# A nanobody against a potato multicystatin domain

Let's begin with the surface our nanobody covers. It lies on a cystatin domain of multicystatin, from Solanum tuberosum, and combines acidic helical stretches, an exposed tryptophan, a nearby loop and strands bearing greasy side chains.

The target sequence is: KTGGIINVPNPNSPEFQDLARFAVQDYNNTQNAHLEFVENLNVKEQLVSGMMYYITLAATDAGNKKEYEAKIWVKEWEDFKKVIDFKLVGNDSAK

The starting nanobody is: QVQLQESGGGLVQAGGSLRLSCAASGNTSGLRYFGWYRQAPGKEREFVAAITVDGGTEYADSVKGRFTISRDNAKNTVYLQMNSLKPEDTAVYYCASGLKRYWGQGTQVTVSS

Structure prediction before any mutation:
């Protein structure tokens, strides 16, 4: 059963910050990068087999604050979580 | 911060029933689902049942048809009705939420033959 994508209230609650840090650490490990998590900007969820989370987060890359989107699949009852996608989507510099 | 408190455990004969409760307090507005887990001595903690904010439920195969999870949103409480209990259901039962960030203290269920 698949639900629609809906906004999660309180995107910076500790549980969502932990999930975002998991995604940043995964990216750092797989890409040999050194991003430092700053904050979540938005969290969306979708009921799938488990829950799919779409997190817009800020992290610093060599001191420069940038925005990323992470897609994380969580099956909490199986102790499973997997970063499905993690990409740079913008930076916080104004034009 | 969220606090979860289980209650309703105890000693029961095989074939009997128990109803566990998990009361949530604190900043609960961001909690999207609740789960029951159990751990028997010498075994890893295992999933029992979960209920989402939309009312969807999931059950471990070992408890399907015997256990029912439900919630009372007005009381911020989740229940686990356990029927047809077996000795292998003996365990400490835990309530969890917040992507397993928040756990209750556990309540002992002992099923005698």
């Amino acid at each position: 059963k698949t639900g629609g994508i809906i906004n999660v209230p309180n995107p910076n609650s500790p549980e969502f910050q932990d999930l975002a840090r998991f995604a940043v650490q995964d990216y750092n490990n797989t890409q040999n990068a050194h991003l430092e998590f700053v904050e979540n900007l938005n969290v969306k969820e979708q009921l799938v087999s488990g829950m799919m989370y779409y997190i817009t987060l800020a992290a610093t890359d060599a001191g420069n604050k940038k925005e990323y989107e992470a897609k994380i699949w969580v099956k909490e009852w199986e102790d499973f979580k997997k970063v499905i996608d993690f990409k740079l989507v913008g930076n916080d510099s104004a034009k | 911060q969220v606090q979860l408190q289980e209650s309703g455990g105890g000693l029961v004969q095989a074939g009997g029933s128990l109803r566990l409760s998990c009361a949530a307090s604190g900043n609960t507005s961001g909690l999207r689902y609740f789960g029951w887990y159990r751990q028997a001595p010498g075994k890893e903690r295992e999933f029992v049942a979960a209920i989402t904010v939309d009312g969807g439920t999931e059950y471990a195969d070992s408890v399907k048809g015997r256990f029912t999870i439900s919630r009372d949103n007005a009381k911020n409480t989740v229940y686990l009705q356990m029927n047809s209990l077996k000795p292998e259901d003996t365990a400490v039962y835990y309530c969890a939420s917040g992507l397993k960030r928040y756990w209750g203290q556990g309540t002992q269920v002992t099923v005698s033959s």

Numbering is sequential along each chain, with no antibody scheme. All structures here are modeled, so take every effect on binding as a prediction.

At the outset, the binder's CDR1 uses Ser29, Arg32 and Tyr33 to reach target Asn10, Glu45 and Glu76, respectively. Binder Tyr37, Phe47 and Glu58 gather around target Trp77. In CDR3, Leu99 and Lys100 hydrogen-bond to target Glu76, while Arg101 pairs with target Asp18. We compare each variant with the incumbent, the best design so far.

## K100R

With K100R in CDR3, the binder is predicted to roughly match the incumbent, which stays. Arginine still hydrogen-bonds to the backbone of target Glu76 and now leans on Trp77. But lysine's salt bridge to target Asp79 goes, as do the bond from its own backbone to Glu76 and binder Ser29's bond to target Asn10.

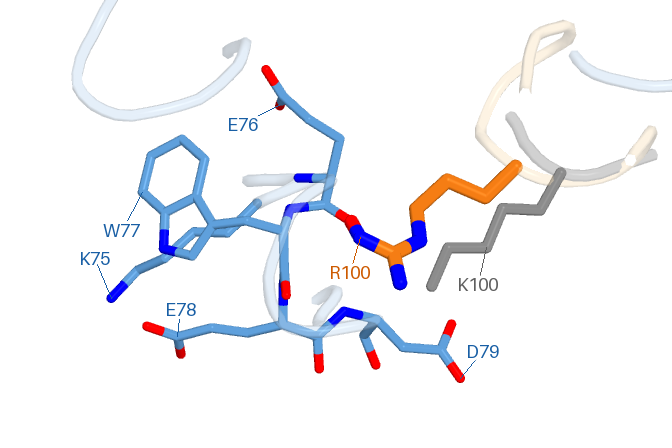
K100R near target Glu76, Trp77 and Asp79, with the old side chain gray, the new one orange and target residues blue. These views use one predicted model apiece and draw its polar contacts as dashes; a bond that most other predictions lack is treated as absent in the text.

## T52L

Next, T52L in CDR2: predicted binding stays about level. Threonine has no lasting contact, and leucine reaches target Leu47. That greasy pairing apparently adds little, and we keep the incumbent.

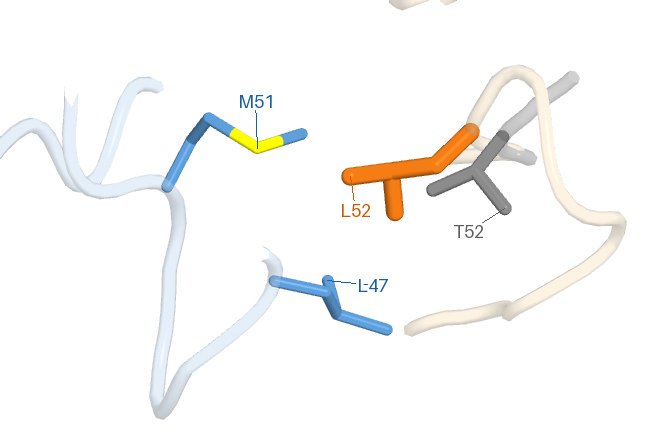
T52L beside target Leu47 and Met51.

## Y33V and K100R

According to the prediction, the variant with Y33V in CDR1 and K100R binds better, becoming our incumbent. Valine gives up tyrosine's hydrogen bond to target Glu76 but still rests against it. Arginine keeps lysine's backbone bonds there, without the Asp79 salt bridge, and binder Ser29 settles against target Pro9. Since K100R alone is neutral, the gain probably involves valine, alone or with arginine.

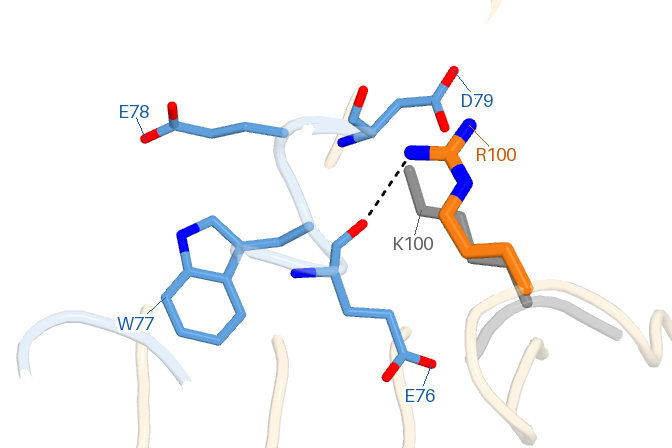
K100R among target Glu76, Trp77, Glu78 and Asp79.

## R32N

With R32N in CDR1, the binder is expected to fall far below the incumbent. Arginine lies against target Val8 and forms a salt bridge with Glu45. The variant has no reliable placement, plausibly because short, neutral asparagine can do neither job.

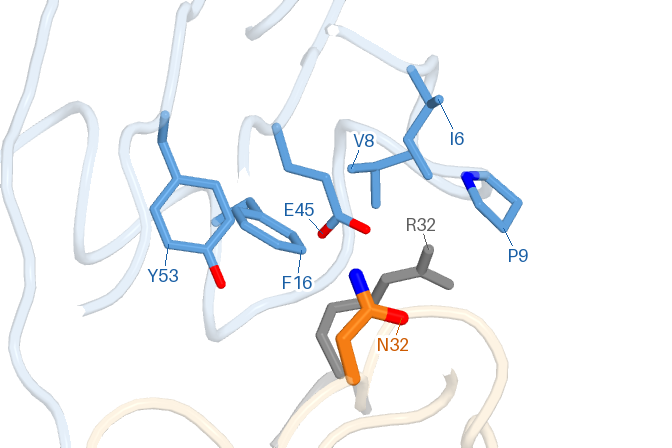
R32N laid onto the earlier design's pose, near target Val8, Phe16 and Glu45.

## G98S and R100V

Take G98S and R100V, both in CDR3: predicted binding drops sharply, and the pose becomes uncertain. Glycine only grazes target Glu15 and Glu76, while arginine bonds to Glu76 and lies along Asp79. Serine might crowd the loop, or valine might miss arginine's reach and charge; we cannot separate them.

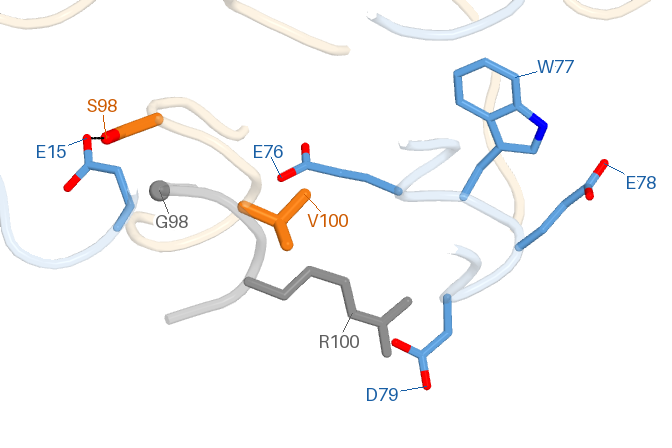
G98S and R100V near target Glu15, Glu76 and Asp79.

## V33L and T57S

The prediction has the variant with V33L in CDR1 and T57S in CDR2 binding worse, with no dependable pose. Valine sits against target Glu76, whereas threonine has no stable contact. That makes us suspect leucine, though the pair cannot settle it.

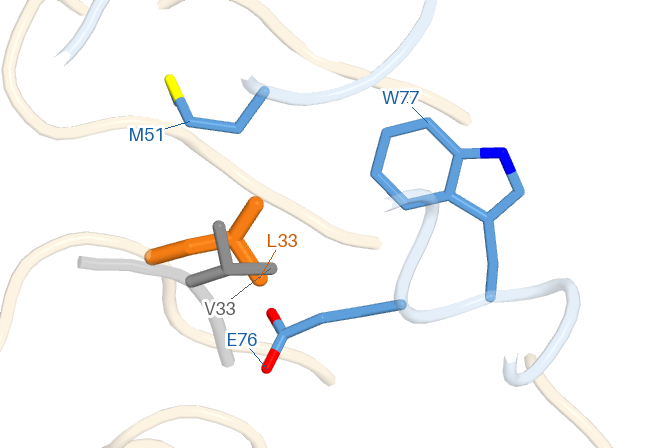
V33L beside target Met51, Glu76 and Trp77.

## R32W

With R32W in place, the modeled binder badly underperforms the incumbent and finds no convincing pose. Tryptophan offers ample surface for target Val8, but no charge for Glu45. Small and large neutral replacements both fare poorly, suggesting that the salt bridge matters.

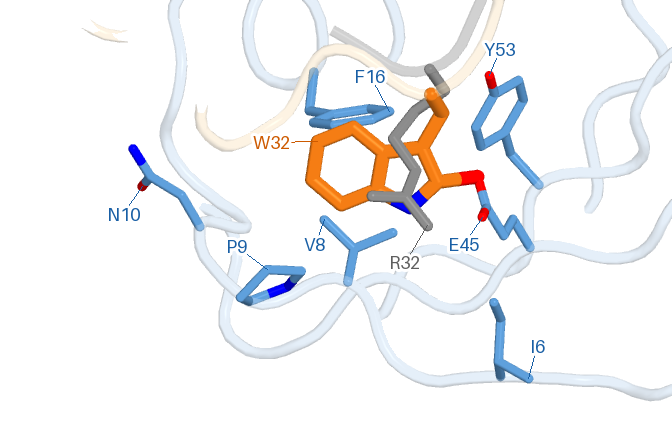
R32W near target Val8, Phe16, Glu45 and Tyr53.

## L31R and Y102F

Now L31R in CDR1 with Y102F in CDR3: computed binding falls steeply, leaving the pose unresolved. Leucine just brushes target Glu15, and tyrosine hydrogen-bonds to it. Phenylalanine lacks the hydroxyl for that bond, but arginine could also disturb CDR1.

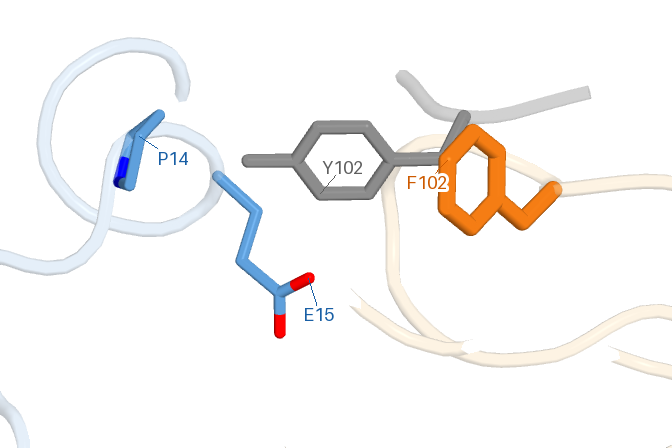
Y102F beside target Pro14 and Glu15.

## T52L, with Val33 and Arg100

According to the prediction, the T52L variant binds better this time, and we carry it forward. Threonine hardly reaches target Leu47, while leucine now nestles against Trp77. Perhaps the smaller side chain at binder position 33 makes room. Notice how a replacement's value depends on its neighbors.

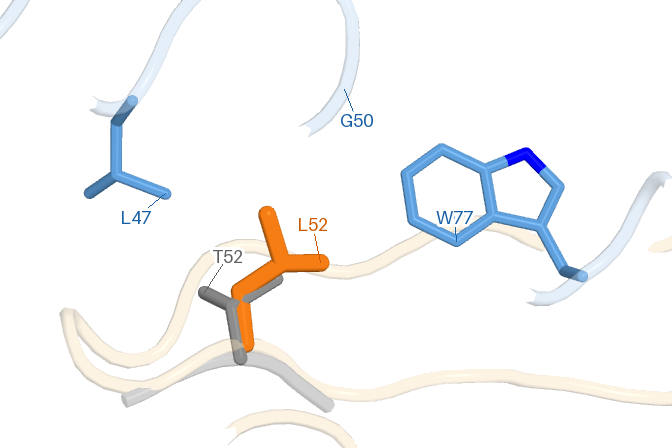
T52L among target Leu47, Gly50 and Trp77.

## G30A and G98Q

With G30A in CDR1 and G98Q in CDR3, the binder is predicted to trail the incumbent by far, without a trustworthy pose. Binder Gly30 skims target Pro9, Asn10, Glu15 and Phe16, and Gly98 skims Glu15 and Glu76. Either new side chain could crowd the interface or restrict its loop.

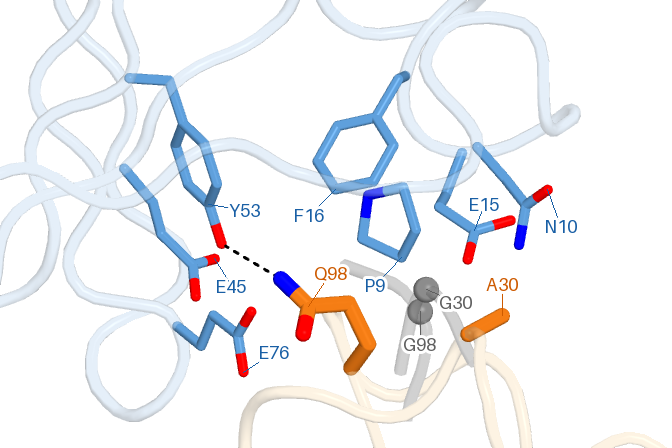
G30A and G98Q near target Pro9, Glu15, Phe16 and Glu76.

## V53F and L99K

Consider V53F in CDR2 with L99K in CDR3: expected binding goes far down, and no clear pose emerges. Valine makes only glancing contact with target Glu45, but leucine fits among Glu15, Phe16, Leu19 and Tyr53. Burying lysine's charge in that largely greasy patch may be costly, although phenylalanine's bulk could contribute.

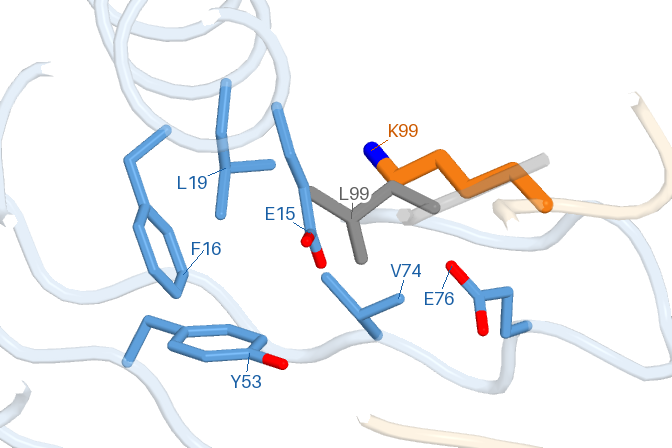
L99K among target Phe16, Leu19, Tyr53 and Val74.

## D54N

The D54N variant, changed in CDR2, is predicted to bind better and becomes the incumbent. Both side chains scarcely meet target Leu47, so local contacts don't explain it. Elsewhere, binder Arg32 gains contact with target Phe16. Shedding a negative charge may help against this acidic surface.

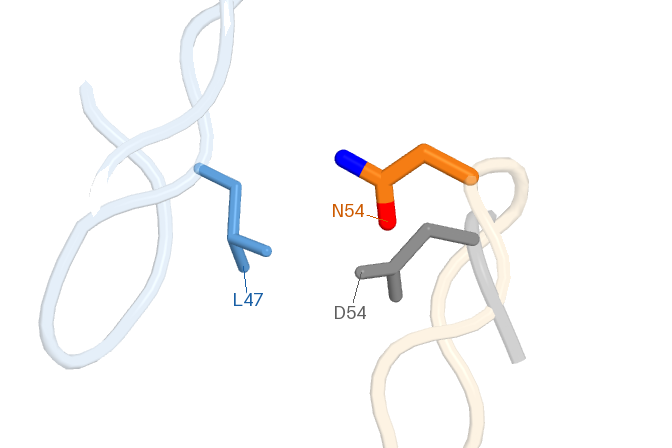
D54N next to target Leu47.

## R32Y and L99Y

With R32Y and L99Y together, the binder scores a far weaker predicted fit than the incumbent, and its placement is doubtful. One tyrosine removes the charge paired with target Glu45; the other puts a polar-tipped ring where leucine meets target Glu15 and Leu19. The earlier position 32 variants suggest that losing arginine could suffice.

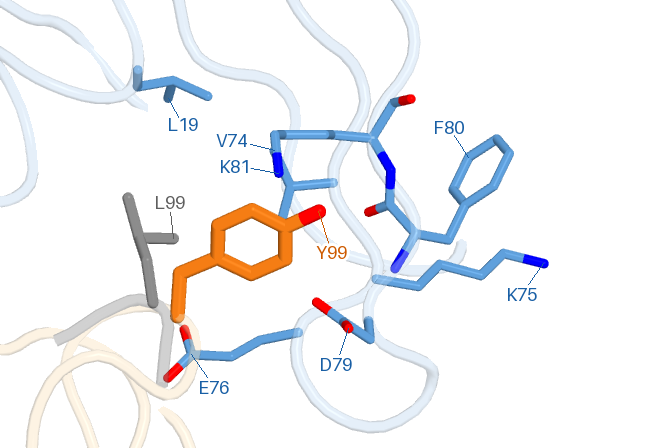
L99Y laid onto the earlier design's pose, near target Leu19, Val74 and Glu76.

## V33L

Here is V33L alone: predicted binding declines steeply. Valine touches target Glu76 and Trp77; leucine keeps only Trp77, and binder Leu52 loses its contact with that ring. The two leucines may compete for space.

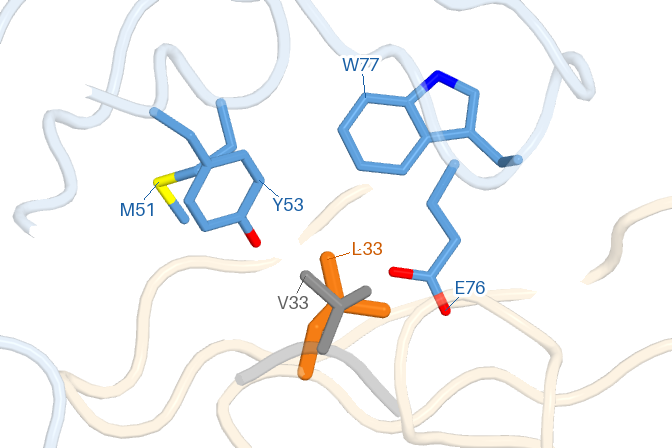
V33L among target Met51, Tyr53, Glu76 and Trp77.

## Y102F

According to the prediction, the Y102F variant binds worse than the incumbent. The ring still lies against target Glu15, but the hydrogen bond is gone. This isolates the hydroxyl, which seems to earn its place.

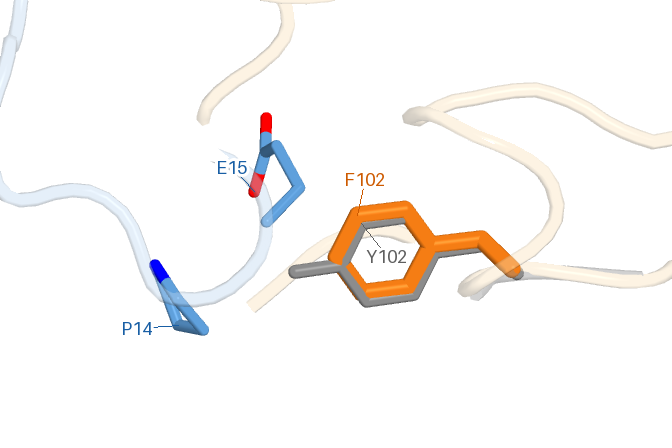
Y102F next to target Pro14 and Glu15.

## G30S and T57D

With G30S in CDR1 and T57D in CDR2, the binder is predicted to outperform the incumbent, and we keep both. Where glycine merely skims, serine hydrogen-bonds to target Glu15 and presses against Phe16. Position 57 makes no steady contact either way. Binder Arg32 also gains target Tyr53, Asn54 gains Met51, and Gly98's backbone bonds to Glu76. Serine is the likelier contributor, but it is never tested alone.

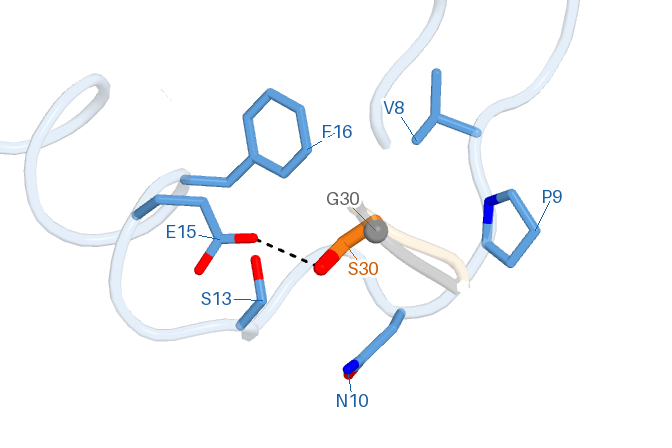
G30S near target Pro9, Glu15 and Phe16.

## The resulting design

That variant is our overall best, carrying G30S, Y33V, T52L, D54N, T57D and K100R. It is predicted to bind far better than the start, with a confidently modeled interface.

Its sequence is: QVQLQESGGGLVQAGGSLRLSCAASGNTSSLRVFGWYRQAPGKEREFVAAILVNGGDEYADSVKGRFTISRDNAKNTVYLQMNSLKPEDTAVYYCASGLRRYWGQGTQVTVSS

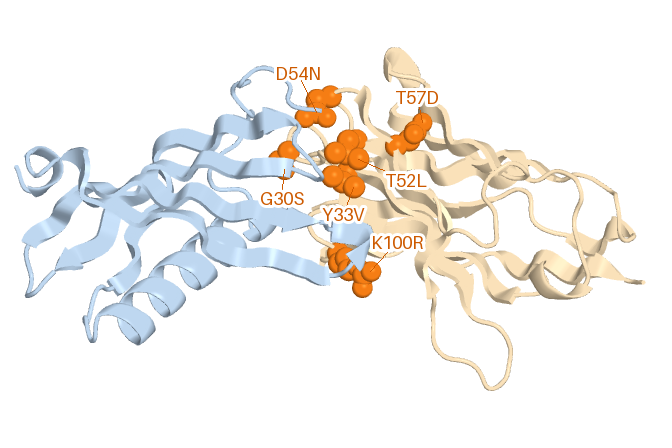
The whole final complex, with the target pale blue, the binder pale orange and side chains that differ from the start as orange spheres.

## What this target wants

The predictions favor a snug, mostly nonpolar cradle for target Trp77, built from binder Val33, Tyr37, Phe47, Ala50, Leu52 and Glu58. They favor positive partners for the target's acids: binder Arg32 for Glu45, Arg101 for Asp18, and arginine or lysine at binder position 100, near Asp79.

The modeled CDR3 holds target Glu76 through the backbone of positions 98 to 100, with Leu99 against target Leu19. Target Glu15 suits hydroxyl groups, from binder Tyr102 and probably Ser30.

Finally, the predictions argue against neutral replacements for binder Arg32, leucine at 33 and phenylalanine at 102. Be wary, too, of enlarging binder Gly98 or putting charge or a ring at 99, though that evidence comes only from paired replacements.